# Reading an Interface: Substitutions in a Three-Helix Minibinder

The surface to cover here is a patch of helices joined by a short loop. Greasy side chains run through its middle, with acidic, amide and lysine groups among them. It belongs to the target, a co-chaperone DjlA N-terminal domain-containing protein from Bacteroidota.

Target sequence: MNHWTKNHFLIYLYIVLAEADFNISKAEMKKIETKMKKHISNENEFHKIFDEAFDLFESQNDAAVADFMLHQASRLCGSKAEIDSIIKDLIEVAFADENESNEETLTLLNIKKILHSVC

Starting binder sequence: QRKNNPLFPLLNKVIYLAKKRKKNKTEEIEEELKKAIEEAVKAIEEFLKKGEMSEELASIFLDYLKEFQ

Backbone model:
Amino acid sequence: MNHWTKNHFLIYLYIVLAEADFNISKAEMKKIETKMKKHISNENEFHKIFDEAFDLFESQNDAAVADFMLHQASRLCGSKAEIDSIIKDLIEVAFADENESNEETLTLLNIKKILHSVC
Amino acid sequence: QRKNNPLFPLLNKVIYLAKKRKKNKTEEIEEELKKAIEEAVKAIEEFLKKGEMSEELASIFLDYLKEFQ
């Protein structure tokens, strides 16, 4: 996935977080789209990226997901500040509707550990 | 495919029990945490053996798990 931009990776991370309870709904997809509007104004581009990221995620086991996050963060993020910005965006999505699950909270901690290891 | 070889649920259990220990340290919680760590380590070692996890990722998670011991 060497063509992936930071937008691809951020959408992938949202999918990982949303799938923490093994279900992603159309309501959750709409929330991700809304959060991504500050990065992707074109709705067709958003859905293209989302479908690619979702198809990849669905093909992976947990070890592959974790390795992919590590390698994409290493390639796409050149600084601690960029990593911290991504984590901040993920926290905002995770806590936006106050219906955050324990699984989402714990999964976010695992994502943080992987991403912070890149520095 | 994600359900066949869990990793995140095992890591999540360790983190959950470590937080529970911080709140109320009992012998029961210590034993549960020790068993959860052993289970997570075993899963990581199996992924390595099968070539499904990089040595770099495995090292990161194994070092992370040591923090809870």

On the target, Ala63, Ala66, Leu70, Leu106, Leu109 and Ile114 supply the grease, while Asn61, Asp62, Asp67, Asn110 and Lys113 offer polar partners. The 69-residue binder meets them mainly with its first and third helices and the loop before each. All structures and outcomes here are computed, not measured: each effect is judged from a modelled complex and how its interface is scored. Each round modifies the current lead, the best design so far.

## Leu7Ile/Ile60Leu/Tyr64Ile

Is Leu7Ile/Ile60Leu/Tyr64Ile expected to be affinity-enhancing or affinity-reducing?

Result: Expected to be reducing, by a large margin; the starting design remains the lead. Leu7, in helix 1, lies against the target's Asp62. In helix 3, Ile60 touches the target's Leu70, Lys113 and Ser117, and Tyr64 covers Lys113. With all three replaced, the model cannot place the binder reliably. Losing Tyr64's aromatic ring may contribute, but the round cannot separate the three.

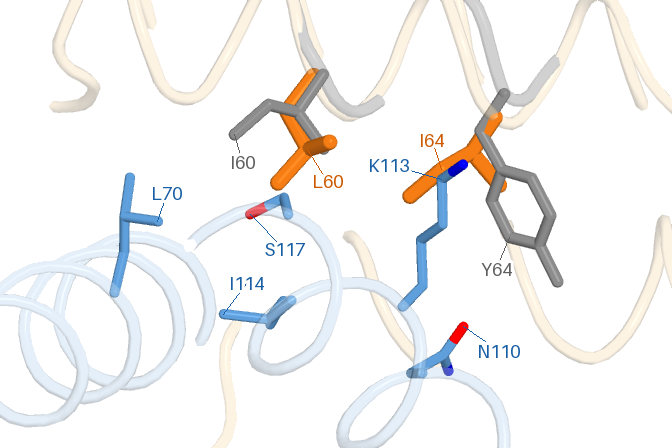
Ile60Leu/Tyr64Ile laid onto the earlier pose, near target Leu70, Lys113 and Ser117; old side chains gray, new ones orange, target residues blue. The close-ups each come from a single predicted structure, whose polar contacts are dashed; the text counts only contacts that most of the models share.

## Asn12Ile

Does Asn12Ile hurt the binder's binding?

Result: Yes, it is predicted to hurt binding badly, so the lead is unchanged. Asn12, in helix 1, touches the target's Leu106 and hydrogen-bonds to its Asn110. Ile12 keeps the first contact but not the second, probably because its side chain is purely greasy. Arg2 of the binder also loses its salt bridge with the target's Glu19.

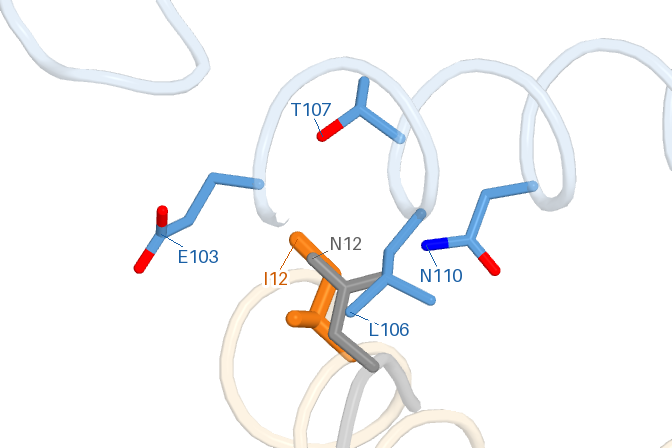
Asn12Ile beside target Leu106 and Asn110.

## Arg2Leu/Glu52Asp/Glu56Arg

Is the Arg2Leu/Glu52Asp/Glu56Arg variant a stronger binder?

Result: No, it is predicted to be a weaker binder, and the lead stays. Leu2, in the opening loop, has no charge with which to keep Arg2's salt bridge to the target's Glu19. Asp52, in the loop before helix 3, loses Glu52's hydrogen bond to the target's Asn61. Arg56, in helix 3, still rests on the target's Leu70 and gains a hydrogen bond to its Ser74. The losses may outweigh that gain, but the blame cannot be divided.

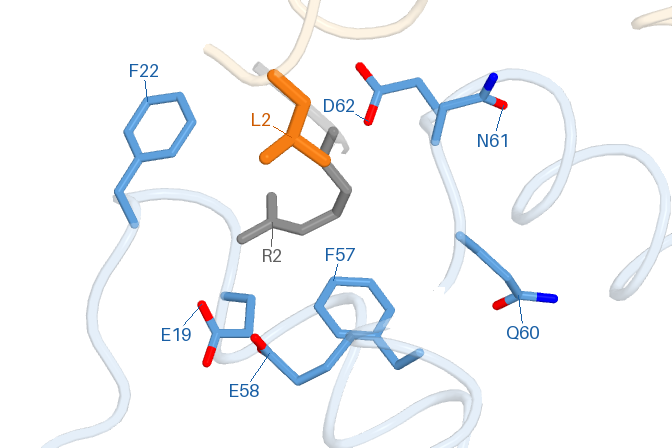
Arg2Leu near target Glu19, Phe57 and Asn61.

## Leu7Asn

Could you say whether Leu7Asn is a favourable change for binding the target?

Result: No, it is predicted to be strongly unfavourable; the lead holds. Leu7 lies against the target's Asp62, and its backbone hydrogen-bonds there too. With Asn7 the model finds no dependable placement. The likely problem is a polar side chain where a greasy one had been.

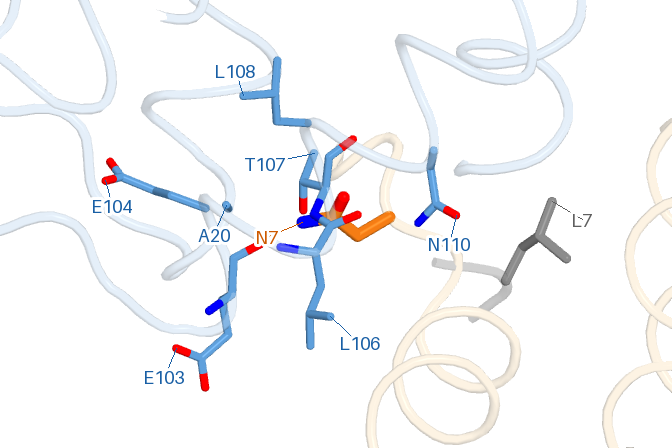
Leu7Asn laid onto the earlier pose, with target Leu106 and Asn110 among the residues drawn.

## Phe8Tyr

Can you tell me if Phe8Tyr compromises binding?

Result: Yes, binding is predicted to be severely compromised, and the lead stays put. Phe8, in helix 1, reaches the target's Asp62, Val65, Ala66 and Asn110. Tyr8 keeps the aromatic ring, yet the predicted pose becomes unreliable. The added hydroxyl, bulkier and more polar, may not suit this partly greasy spot.

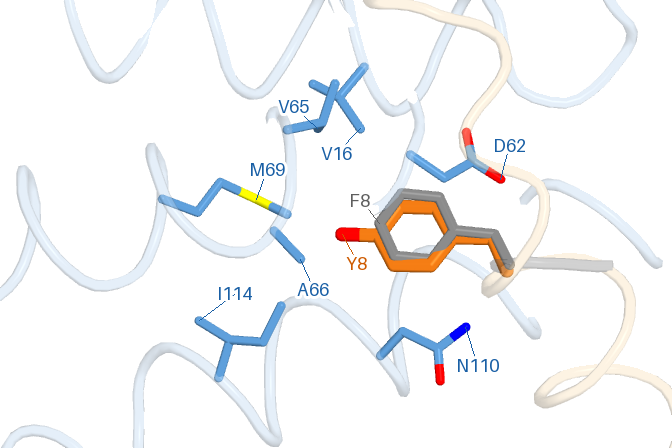
Phe8Tyr laid onto the earlier pose, near target Asp62, Val65, Ala66 and Asn110.

## Phe61Val

Is Phe61Val expected to be affinity-enhancing or affinity-reducing?

Result: Expected to be reducing, again by a large margin, with no change of lead. Phe61, in helix 3, sits against the target's Ala66 and Ile114. Val61 is still greasy but much smaller, so it probably covers less of that surface; the model no longer commits to a binding position.

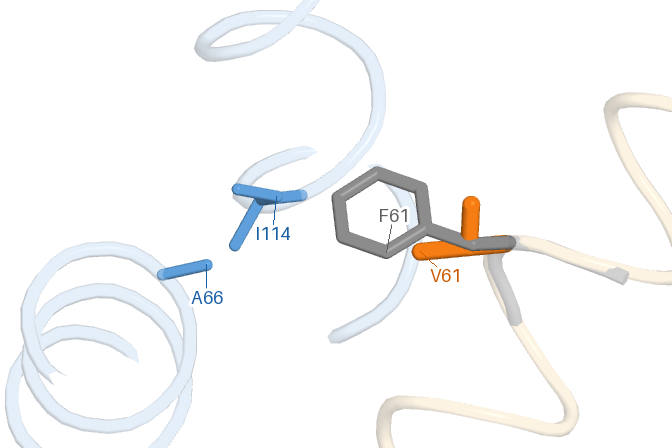
Phe61Val laid onto the earlier pose, near target Ala66 and Ile114.

## Leu7Glu

Does Leu7Glu hurt the binder's binding?

Result: Yes, a large loss of binding is predicted, and the lead survives. Position 7 neighbours the target's Asp62, so Glu7 would bring a second negative charge close to the first while giving up leucine's grease. Repulsion is a plausible reason that the predicted placement becomes uncertain.

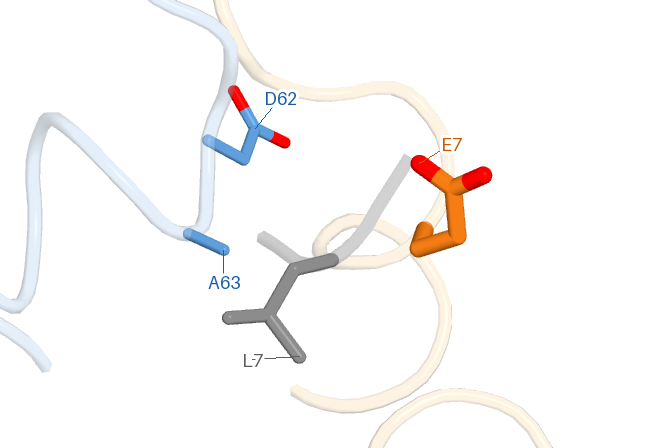
Leu7Glu laid onto the earlier pose, near target Asp62 and Ala63.

## Pro9Lys

Is the Pro9Lys variant a stronger binder?

Result: No, it is predicted to bind more weakly, so the lead remains. Both Pro9 and Lys9, in helix 1, only graze the target's Asp62, and the positive charge forms no salt bridge there. The visible losses lie elsewhere: Phe47 leaves the target's Ala63, and Glu52 drops its hydrogen bond to Asn61. Why a change at position 9 would cause this is unclear.

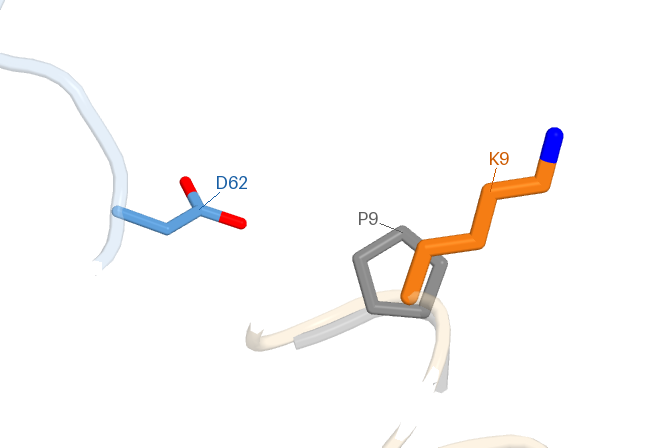
Pro9Lys beside target Asp62.

## Ile15Thr

Could you say whether Ile15Thr is a favourable change for binding the target?

Result: Yes, it is predicted to be favourable, and Thr15 joins the current lead. Ile15, in helix 1, touches the target's Leu106 and Leu109; Thr15 keeps only Leu106. Several neighbouring binder contacts thin out too, including Phe61's with the target's Ala66. The contacts therefore do not explain the gain.

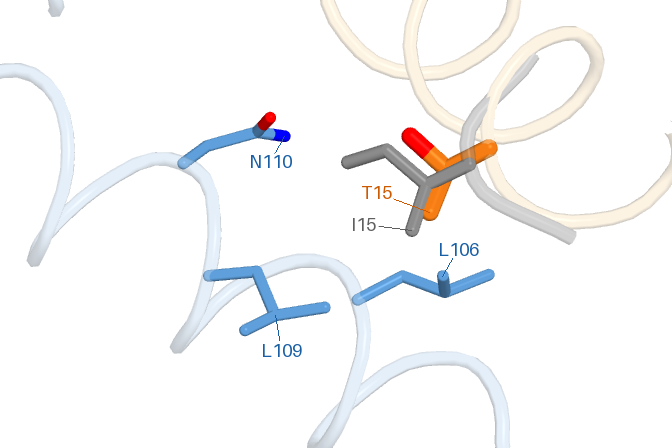
Ile15Thr near target Leu106 and Leu109.

## Asn5Val/Phe8Leu/Ser54Ala

Can you tell me if Asn5Val/Phe8Leu/Ser54Ala, added to the Thr15 lead, compromises binding?

Result: Yes, binding is predicted to be severely compromised; the Thr15 design still leads. Asn5, in the opening loop, only skims the target's Asp62, whereas Phe8 fills a larger contact area. Ser54, in the loop before helix 3, hydrogen-bonds to the target's Asp67 through both backbone and side chain. The trio leaves no trustworthy pose. Leu8 lacks an aromatic ring and Ala54 lacks a hydroxyl, and either loss could matter.

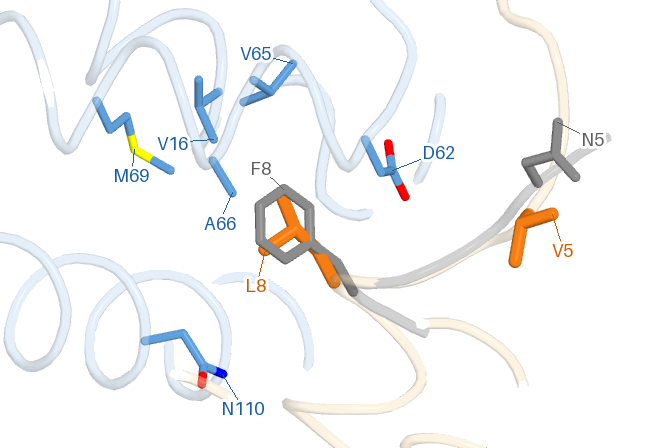
Phe8Leu/Asn5Val near target Asp62, Val65, Ala66 and Asn110.

## Tyr64Ala

Is Tyr64Ala expected to be affinity-enhancing or affinity-reducing?

Result: Expected to be strongly reducing, so the lead is kept. Tyr64, in helix 3, lies against the target's Lys113. Ala64 has no ring to cover that lysine, which probably explains why the modelled complex loses its definition. Here the substitution stands alone, so the effect belongs to position 64.

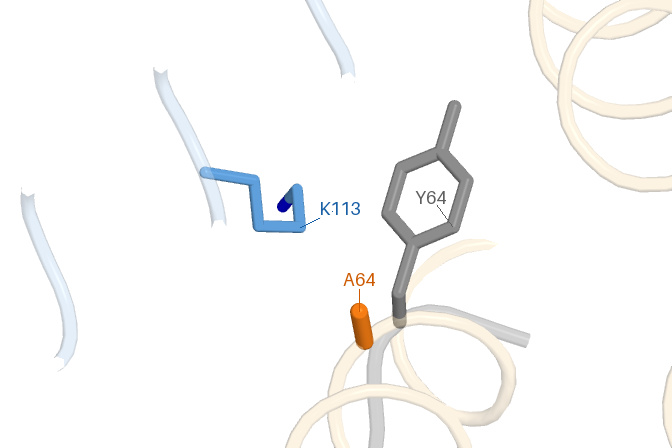
Tyr64Ala beside target Lys113.

## Asn4Asp/Pro6Ser/Lys23Glu

Does Asn4Asp/Pro6Ser/Lys23Glu hurt the binder's binding?

Result: No, it is predicted to help, and all three join Thr15 in the lead. Asp4, in the opening loop, now brushes the target's Asn61 and Asp62, which Asn4 did not steadily reach. Ser6, at the start of helix 1, grazes Asp62 as Pro6 did, and residue 23 touches nothing before or after. The clearest gain is at the binder's Lys3, whose side chain now hydrogen-bonds to the backbone of the target's Glu58 and Gln60. That may underlie the improvement, though no single substitution can be credited.

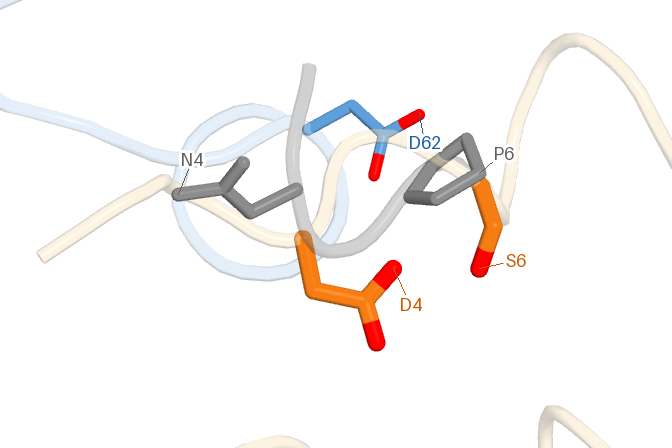
Asn4Asp/Pro6Ser near target Asp62.

## Lys3Pro

Is the Lys3Pro variant a stronger binder?

Result: No, it is predicted to be a weaker binder, and the lead is unaltered. Pro3 still lies along the target's Ser59, Gln60 and Asn61, but its side chain cannot replace lysine's hydrogen bonds to the backbone of Glu58 and Gln60. Arg2 gains one to the backbone of the target's Phe57, apparently not enough to compensate.

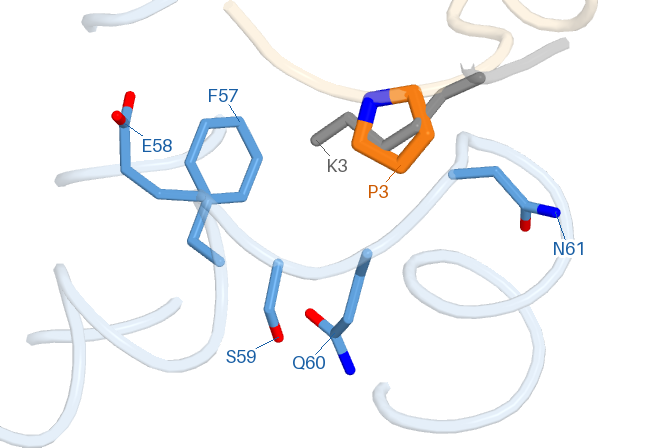
Lys3Pro near target Glu58, Ser59, Gln60 and Asn61.

## Phe47Lys

Could you say whether Phe47Lys is a favourable change for binding the target?

Result: Yes, it is predicted to be favourable, and Lys47 enters the lead. Phe47, in helix 2, rests on the target's Ala63, which Lys47 merely skims. Elsewhere, the binder's Leu57 gains the target's Ile114 while Leu7 loses contact with Asp62. These mixed shifts do not clearly account for the improvement.

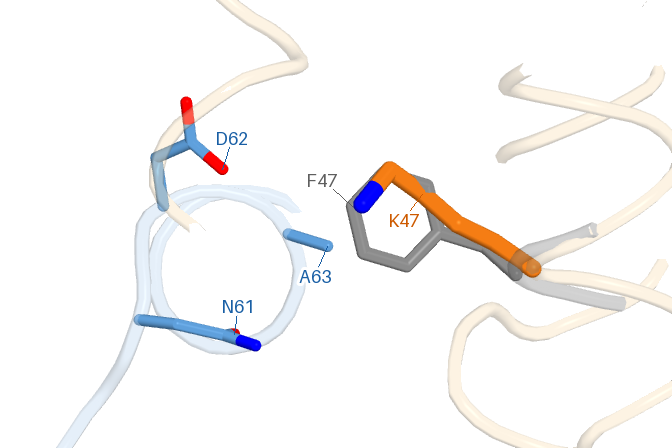
Phe47Lys near target Asn61, Asp62 and Ala63.

## Ile60Glu

Can you tell me if Ile60Glu compromises binding?

Result: Yes, binding is predicted to be severely compromised, leaving the lead as it was. Ile60 touches the target's Leu70, Lys113 and Ser117. Glu60 instead forms a salt bridge with Lys112 as the whole pose shifts, and Phe8 loses its backbone hydrogen bond to Asp62. A charged group probably suits the spot beside Leu70 poorly, and the new salt bridge does not make up for it.

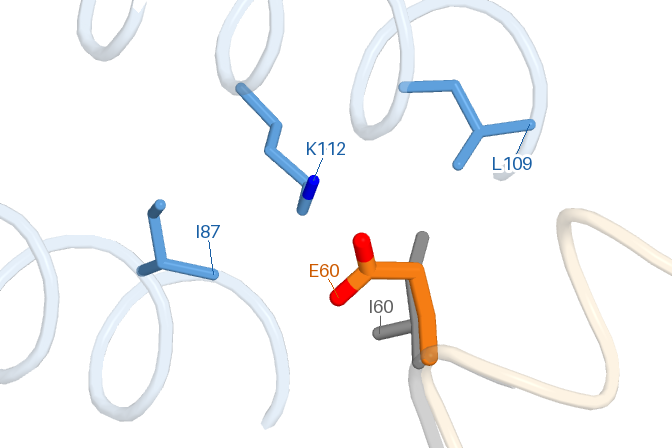
Ile60Glu near target Lys112, with the old binder laid onto the new pose.

## Asn5Lys

Is Asn5Lys expected to be affinity-enhancing or affinity-reducing?

Result: Expected to be reducing, so the lead stands. In the current lead, Asn5's side chain hydrogen-bonds to the backbone of the target's Asp62. The longer Lys5 reaches the backbone of Gln60 instead, while Phe8 loses Asn110 and Leu57 loses Leu70. The exchange seems to cost more than it brings.

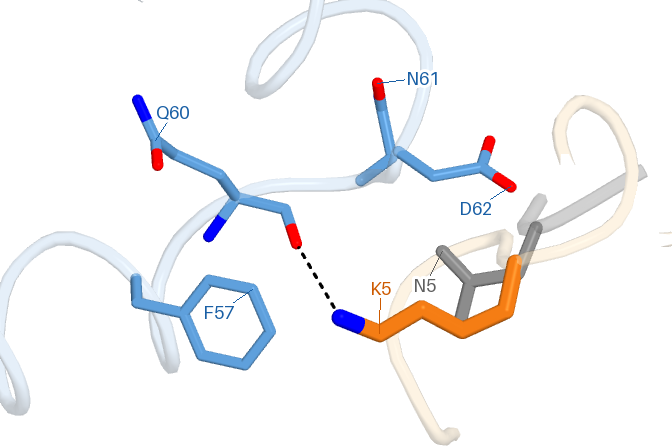
Asn5Lys near target Gln60, Asn61 and Asp62.

## Asp4Tyr

Does Asp4Tyr hurt the binder's binding?

Result: Yes, it is predicted to hurt binding, and Asp4 stays in the lead. Asp4's backbone hydrogen-bonds to the target's Asn61, but Tyr4 makes no steady contact. Asn5 beside it also loses its bond to the backbone of Asp62. Tyrosine's bulk may disturb this loop.

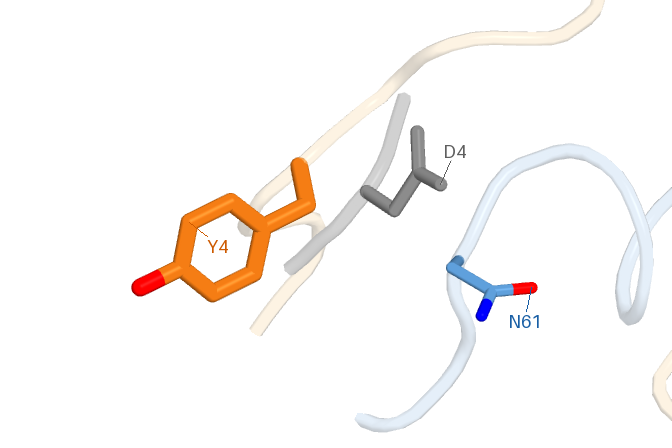
Asp4Tyr near target Asn61.

## Ile60Val

Is the Ile60Val variant a stronger binder?

Result: No, it is predicted to bind about as well, so the lead keeps Ile60. Val60 gives up the target's Leu70 but still touches Lys113 and Ser117. It is only slightly smaller and equally greasy, which probably explains the tolerance.

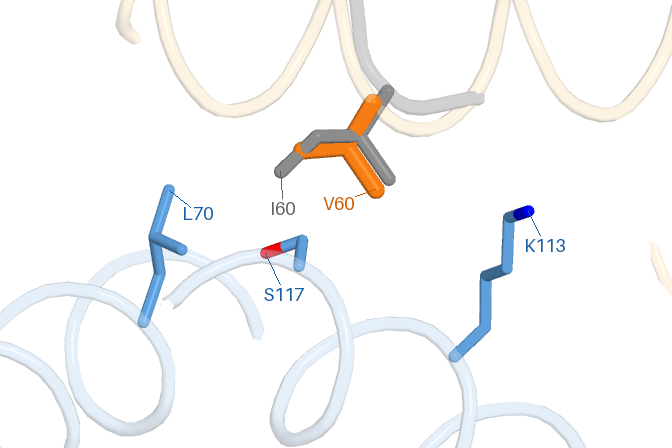
Ile60Val near target Leu70, Lys113 and Ser117.

## The final design

The overall best design carries Asn4Asp, Pro6Ser, Ile15Thr, Lys23Glu and Phe47Lys, and is predicted to bind far better than the starting binder.

Final binder sequence: QRKDNSLFPLLNKVTYLAKKRKENKTEEIEEELKKAIEEAVKAIEEKLKKGEMSEELASIFLDYLKEFQ

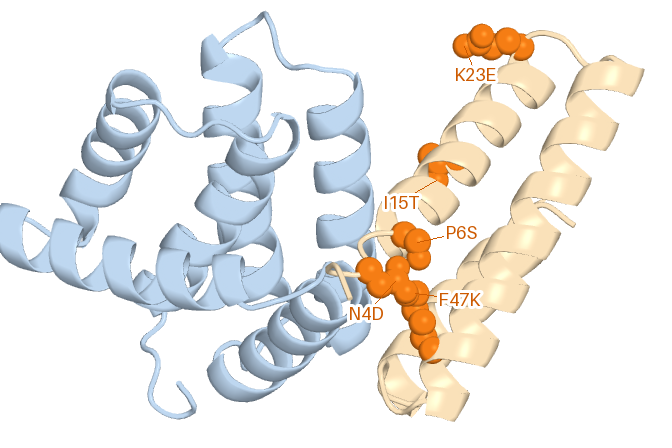
The whole final complex, target pale blue and binder pale orange, with the side chains that differ from the start as orange spheres.

## What this target wants from a binder

The predictions favor a greasy, aromatic core on helices 1 and 3. Leu7 should stay greasy, since asparagine and glutamate both fail beside the target's Asp62. Phe8 does not accept tyrosine, and Phe61 needs more bulk than valine offers. Tyr64 should keep its ring over the target's Lys113. Position 60 takes isoleucine or valine, but not glutamate.

Around that core, specific polar partners matter. Asn12 pairs with the target's Asn110, and isoleucine cannot. In the opening loop, Lys3 and Asn5 reach backbone groups around Glu58 to Asp62; proline at 3 and lysine at 5 are both predicted to weaken binding. Asp4 is preferred to tyrosine, though its advantage over asparagine was seen only alongside other substitutions. Ser54's bonds to Asp67 look valuable, but alanine there was tried only in a group.

Threonine at 15 and lysine at 47 are favored although they touch the target less, so contact alone is an imperfect guide. What to avoid is clearer: polar or charged groups in place of core grease, shrunken aromatics, and bulk in the opening loop.